# Mutating a minibinder against a nitrogen regulatory protein homolog

The target is a nitrogen regulatory protein homolog from Pasteurellaceae.

Target sequence: MKITELLSPENIRQGVSFSSKKRLFESIAHFVEEQILAEKGEQACFECLFEREKLGNSGLGNGIAMPKAKIPVTVSDKAIAVFMQLDNPIDYDAFDGKPVDLIFALLIPENQCETYIPVLASLIEKLTDKNVLKQLRSAKSADEIWQVFEITDQSETTFEEVKE

Starting binder sequence: SRAIERYRRILARLISDFKDGKESKEKFGKKFDKLLKKVAKRLESSEDEDDDDEEEKEELRSLIIRLFFVIL

This is the structural model for those sequences.
Amino acid sequence: MKITELLSPENIRQGVSFSSKKRLFESIAHFVEEQILAEKGEQACFECLFEREKLGNSGLGNGIAMPKAKIPVTVSDKAIAVFMQLDNPIDYDAFDGKPVDLIFALLIPENQCETYIPVLASLIEKLTDKNVLKQLRSAKSADEIWQVFEITDQSETTFEEVKE
Amino acid sequence: SRAIERYRRILARLISDFKDGKESKEKFGKKFDKLLKKVAKRLESSEDEDDDDEEEKEELRSLIIRLFFVIL
């Protein structure tokens, strides 16, 4: 699956800052509130992200993190991806000790989790590529970030190995 | 390599214990983070080695990727 099939340009934020990891998770949940079906879905998304993070730090190393969570289908019947580029890196307690300035978040409906396991594997491979991270950090707008993802999807590696 | 097989066994046992209700979220998370740090540190050390270890480097990278999505 291509990154640009999972993420949409409207879900890219650039130039934001947060004081902590918890504030970041609150912001992710707030940012997608209009894509949420349930009345209290924003709080549910935050709680799912926060609780999932307790099962393992989402820092991928080199300043990028992929917070992720299962969400009830009543909250959303579609997967939601969000990308954020932070003006100021935040303390994340990542395994490599580096603060995080790039966030690729995923909220996956509970009934679609098995479909997304190979997608997550492919996504993590792309997001741990140092050249991709360099391009993302050089981007100066959400449109440029989107273009980096389009170029990444056109790479000859692994794109066509992603199953439906 | 013997180290990679040990890491895989530790991960499999960790997942099994959590899914069977034998481990709390807090204990699982601490063990997960410790395992991830060990695997990452070994990969960092091997990146300064000769080319004969390229297969091990790829297996370590693959294991790190699996750690990030082991429980969704």

All structures and effects described here come from computational prediction, and none has been measured.

## K to G at position 25

Changing K to G at position 25, in the binder's second helix, is predicted to destabilize the complex. In the starting design, our first reference, K25 forms a salt bridge with target E51 and rests against target L55. Glycine has no side chain for either job, but the variant cannot be docked with confidence, so the cause is uncertain. The mutation is dropped.

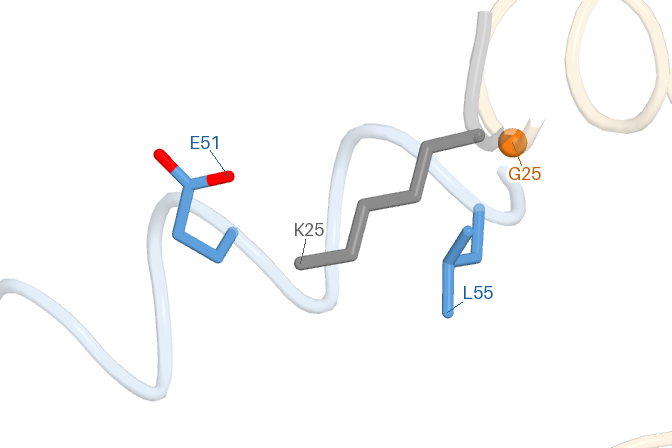
K to G at binder position 25 near target E51 and L55, with the old side chain in gray, the new one in orange and target residues in blue. Throughout, dashed lines are the polar contacts of just the one model drawn; the discussion ignores those that don't recur across predictions.

## F to D at position 68

The variant with F to D at position 68 is expected to be a weaker binder. Binder F68, in the third helix, lies against target G59, L60, F95 and I124, and its backbone hydrogen bonds to target K68. No reliable binding mode emerges with aspartate. A plausible inference is that a small, charged group suits this nonpolar patch poorly, since burying it means stripping away water. The reference stands.

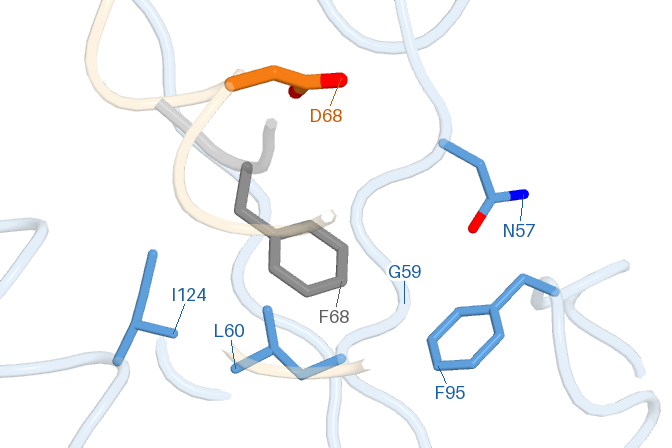
F to D at binder position 68, with target N57, G59, L60, F95 and I124.

## K to A at position 25

Mutating K to A at position 25 is predicted to be harmless. Alanine gives up the salt bridge with target E51 and only grazes target K54 and L55. Elsewhere, binder L72 loses its backbone hydrogen bond to target K70. The salt bridge therefore seems dispensable, as exposed ones often are, and its loss alone cannot account for the glycine result. With no gain, the mutation is not kept.

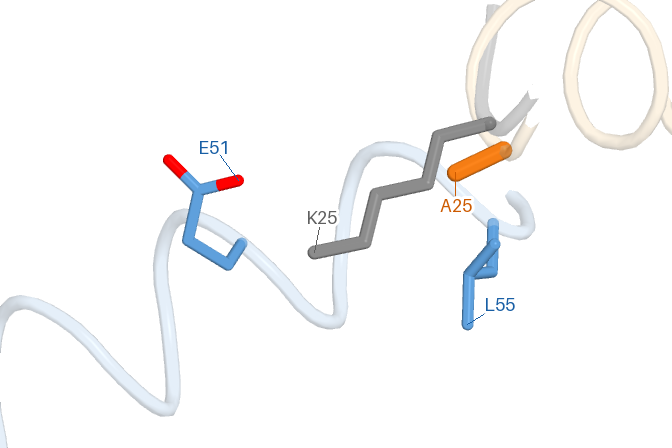
K to A at binder position 25, with target E51 and L55.

## F to R at position 18 and F to L at position 28

Together, F to R at position 18 and F to L at position 28 rank worse than the reference. These phenylalanines, from the binder's first and second helices, both lean on target L55. Adding a charge and shrinking a side chain could spoil that hydrophobic cluster, but the variant's placement is uncertain and neither mutation is tested alone. Both are discarded.

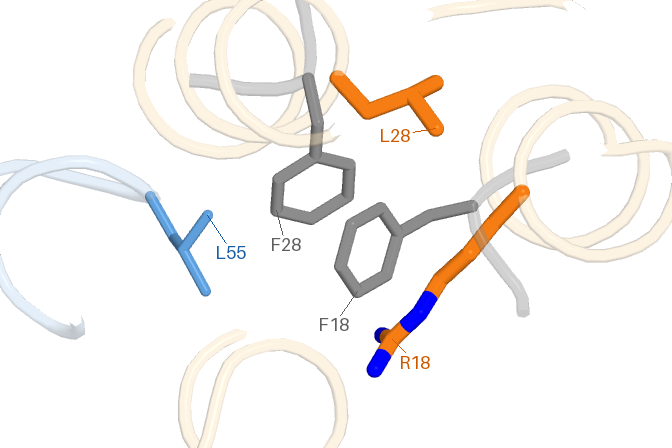
F to R at binder position 18 and F to L at 28, with target L55.

## K to P at position 25 and F to H at position 68

Combining K to P at position 25 with F to H at position 68 leaves predicted binding about the same. Proline loses the salt bridge with target E51 and just brushes target K54 and L55. Histidine keeps the contacts with target L60 and I124, loses those with G59 and F95, and makes its backbone hydrogen bond to target R52 instead of K68. Its flat ring may partly stand in for phenylalanine, although the two mutations could also offset each other. The reference is unchanged.

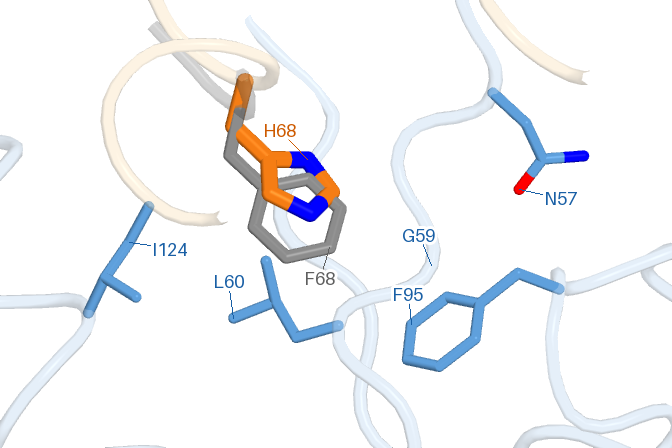
F to H at binder position 68, with target N57, G59, L60, F95 and I124.

## K to I at position 25

This variant, K to I at position 25, is predicted to bind worse. Isoleucine cannot pair with target E51 as lysine does, but neither can the tolerated alanine. There is no trustworthy model of the complex, so contacts do not explain the difference, and the mutation is set aside.

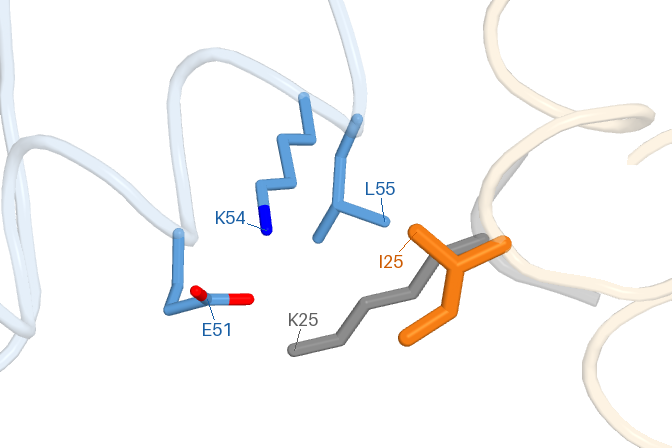
K to I at binder position 25, with target E51, K54 and L55.

## D to N at position 33

With D to N at position 33, the design ranks about level with the reference. Binder D33, in the second helix, hydrogen bonds to the backbone of target N57. Asparagine has a similar size and can also accept a hydrogen bond, but the variant's position on the target is too uncertain to say whether the bond survives. D33 stays.

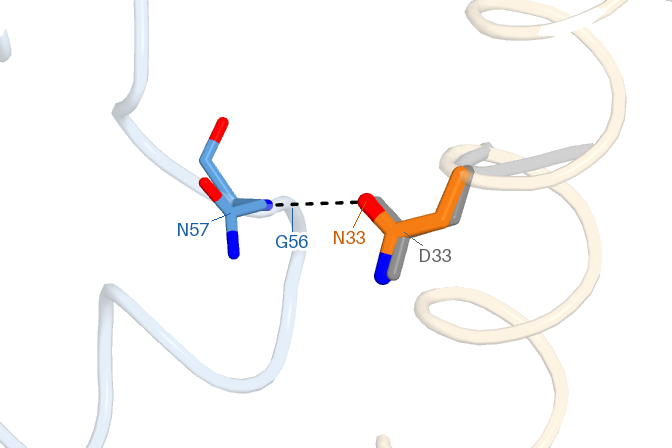
D to N at binder position 33, with target G56 and N57.

## L to P at position 72

Replacing L with P at position 72 is predicted to be harmful. L72, the last residue of the binder's tail, nestles against target K68, I108, C113 and L120, with a backbone hydrogen bond to target K70. Proline has less reach, restricts the backbone and lacks an amide hydrogen. Any of these could matter, and without a dependable model we cannot choose among them. Leucine is retained.

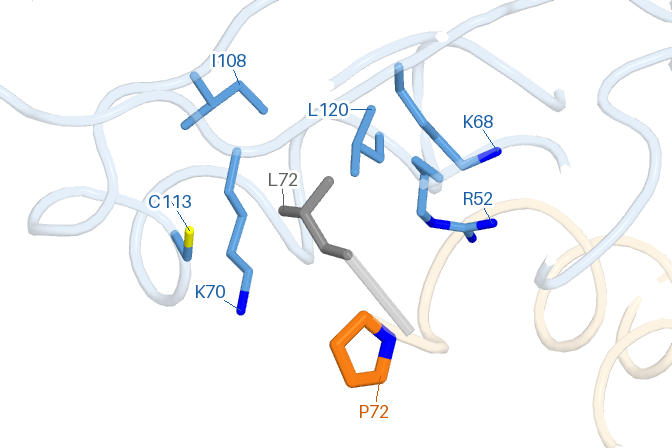
L to P at binder position 72, with the variant overlaid on the reference's pose beside target R52, K68, K70, I108, C113 and L120.

## K to R at position 37

The mutation K to R at position 37 is predicted to stabilize the complex. Lysine, in the binder's second helix, simply lies against target F95. Arginine preserves that contact and adds a salt bridge with target D93 and hydrogen bonds to the backbone of target D93 and F95. Its broad guanidinium group can donate hydrogen bonds in several directions, which likely suits this loop. Binder L72 loses its backbone bond to target K70, but the variant still becomes the reference.

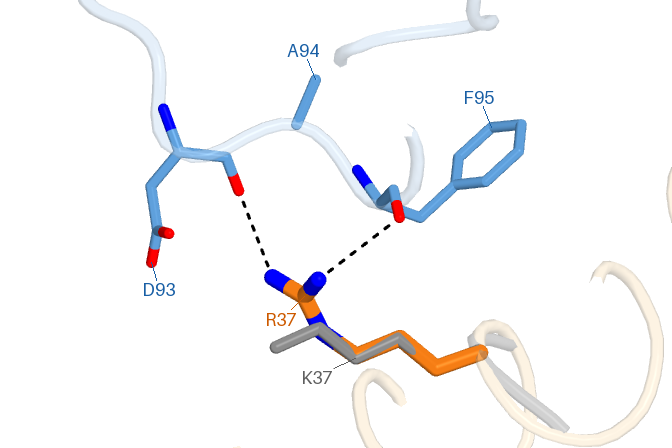
K to R at binder position 37, with target D93, A94 and F95.

## F to Y at position 69

Changing F to Y at position 69 is expected to give a much stronger binder. Both rings, projecting from the binder's third helix, cover I117, L120, A121 and I124 on a target helix. The only new contact is between binder L72 and target K70, and no hydrogen bond appears for the added hydroxyl. The contacts thus leave the size of the gain unexplained. This variant, carrying R37 and Y69, is the new reference.

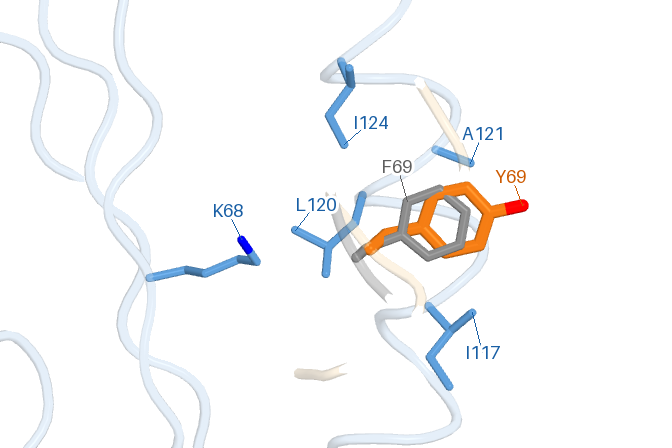
F to Y at binder position 69, with target K68, I117, L120, A121 and I124.

## K to S at position 25 and F to N at position 68

Pairing K to S at position 25 with F to N at position 68 is predicted to destabilize the complex severely. Serine loses the salt bridge with target E51 and hardly reaches K54 and L55. Asparagine holds on to target L60 and the backbone bond to target K68, but leaves G59, F95 and I124.

Binder I64 now meets target F95, while a salt bridge from binder E26 to target K54 disappears, as do the hydrogen bonds from binder D33 and R37 to the backbone of target N57 and F95, respectively. Losing the ring at 68 is a plausible cause, given the aspartate result, but serine may contribute. Neither mutation is kept.

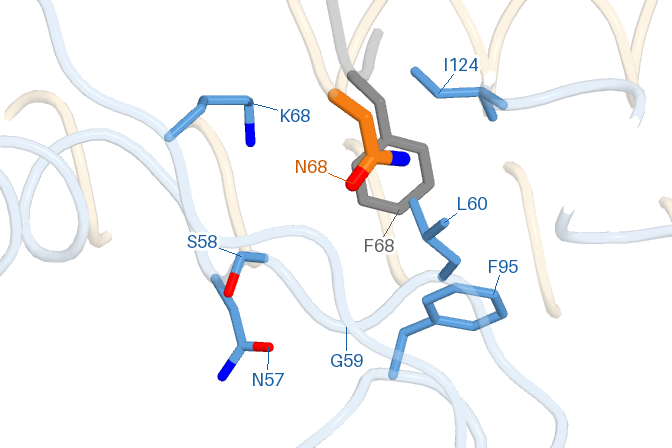
F to N at binder position 68, with target N57, S58, G59, L60, K68, F95 and I124.

## D to R at position 33

Mutating D to R at position 33 ranks far worse. Aspartate's hydrogen bond to the backbone of target N57 has no clear replacement, as the variant cannot be placed reliably. Since asparagine ranks level and arginine does not, this site may prefer a short hydrogen bond acceptor to a long, positive donor. The reference keeps D33.

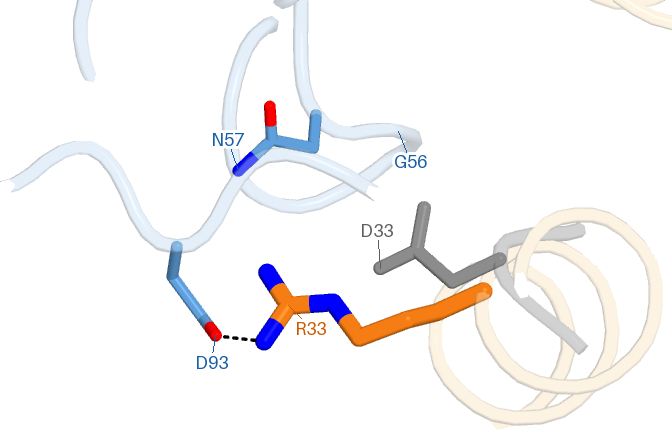
D to R at binder position 33, with target G56, N57 and D93.

## L to N at position 36 and I to Y at position 65

The variant with L to N at position 36 and I to Y at position 65 is predicted to bind much worse. In the binder's second helix, N36 still touches target F95 as leucine did, though with a polar group. In the third, I65 contacts target I124 and E125, whereas tyrosine spreads over L60, F95, I124 and T128 and hydrogen bonds to the backbone of L60.

Binder I64 and F68 gain contacts with target F95 and S58, respectively. However, binder E26 loses its salt bridge with target K54, R37 its bond to the F95 backbone, and Y69 its contact with I117. The bulky ring may shift the binder, though the two mutations cannot be separated. New contacts need not mean a better design, and both are dropped.

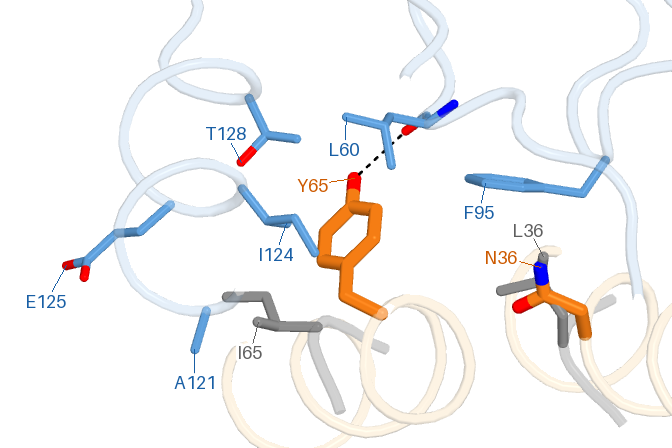
I to Y at binder position 65 and L to N at 36, with target L60, F95, A121, I124, E125 and T128.

## Y to K at position 69

A change from Y to K at position 69 is predicted to be very harmful. Lysine reaches target I117 and A121 but abandons L120 and I124, and binder L72 parts from target K70. A slender, charged chain probably covers this hydrophobic surface less well than either aromatic ring. Y69 remains.

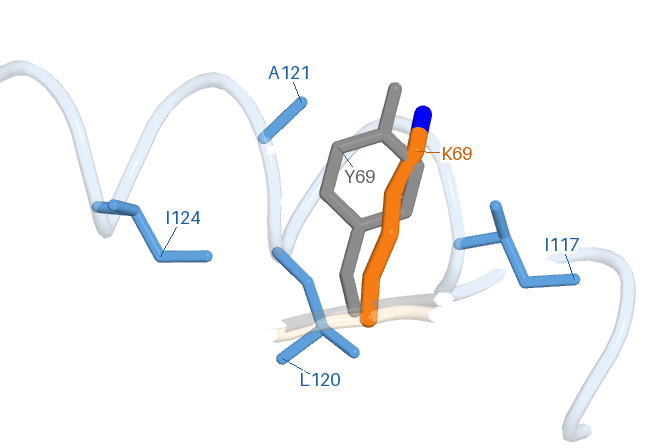
Y to K at binder position 69, with target I117, L120, A121 and I124.

## K to P at position 25 and F to I at position 32

Made together, K to P at position 25 and F to I at position 32 are predicted to bind better. Proline again gives up the salt bridge with target E51 and skims K54 and L55. In the same binder helix, F32 rests on target G56, while isoleucine only grazes L55.

Binder E26 now nestles against target K54, but Y69 loses target I124, and L72 loses its contact with target K68 and a backbone bond to R52. These changes do not explain the gain, and neither mutation can take the credit alone. Both enter the reference.

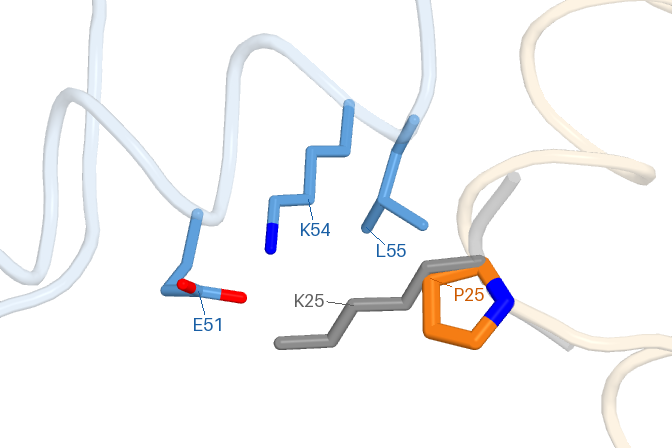
K to P at binder position 25, with target E51, K54 and L55.

## R to Q at position 8

Swapping R for Q at position 8 is predicted to be neutral. Neither side chain, in the binder's first helix, makes a lasting contact with the target, which probably explains the indifference. Binder Y69 regains target I124 without a clear benefit, and the mutation is not carried forward.

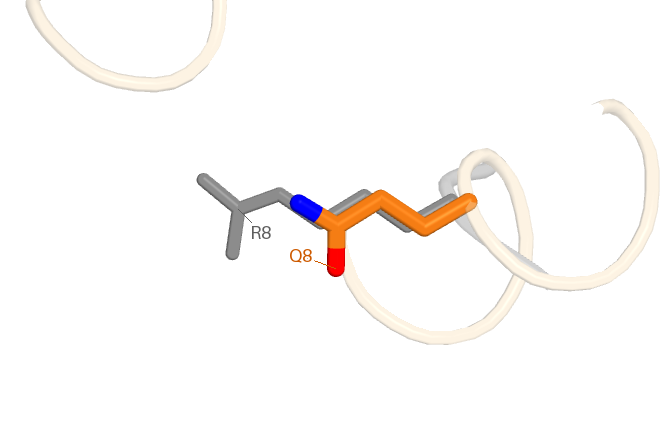
R to Q at binder position 8, with no target residue near enough to be drawn.

## The resulting design

The best design carries K to P at position 25, F to I at 32, K to R at 37 and F to Y at 69. It ranks far better than the start, and its interface is predicted with confidence.

Final binder sequence: SRAIERYRRILARLISDFKDGKESPEKFGKKIDKLLRKVAKRLESSEDEDDDDEEEKEELRSLIIRLFYVIL

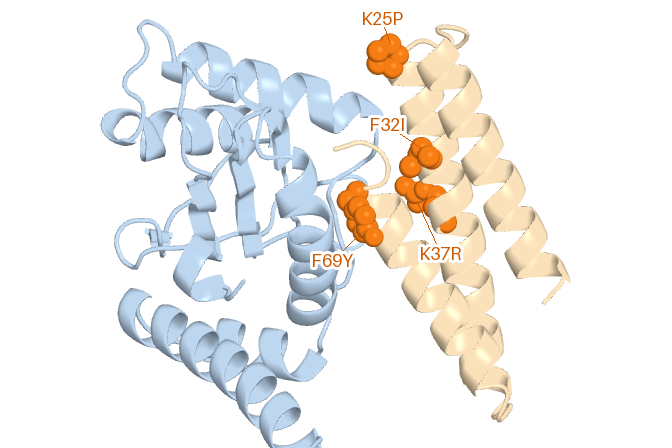
The final complex, with the target in pale blue, the binder in pale orange and the side chains that differ from the start as orange spheres.

## What this target wants from a binder

The predictions favor aromatic rings on the binder's third helix. Tyrosine does best of the residues tried at 69, against target I117, L120 and A121, and phenylalanine at 68 covers target G59, L60, F95 and I124. Hydrophobic side chains complete the modelled interface: binder L72 by target I108, C113 and L120, I65 by I124, L36 and A40 by F95, and F18, F28 and I71 by L55. Of this supporting group, only L72 is tested alone.

For polar contacts, the predictions favor arginine at 37, engaging target D93 and the nearby backbone, and a short acceptor at 33, facing the backbone of target N57. Binder E26 also pairs with target K54, although it is never mutated. The salt bridge from position 25 appears optional, and proline there is favored in combination with isoleucine at 32.

The predictions argue against charges on the hydrophobic patches, such as aspartate at 68 or lysine at 69, and against arginine at 33, proline at 72, and glycine or isoleucine at 25. They also disfavor R18 with L28, S25 with N68, and N36 with Y65, each judged only as a pair.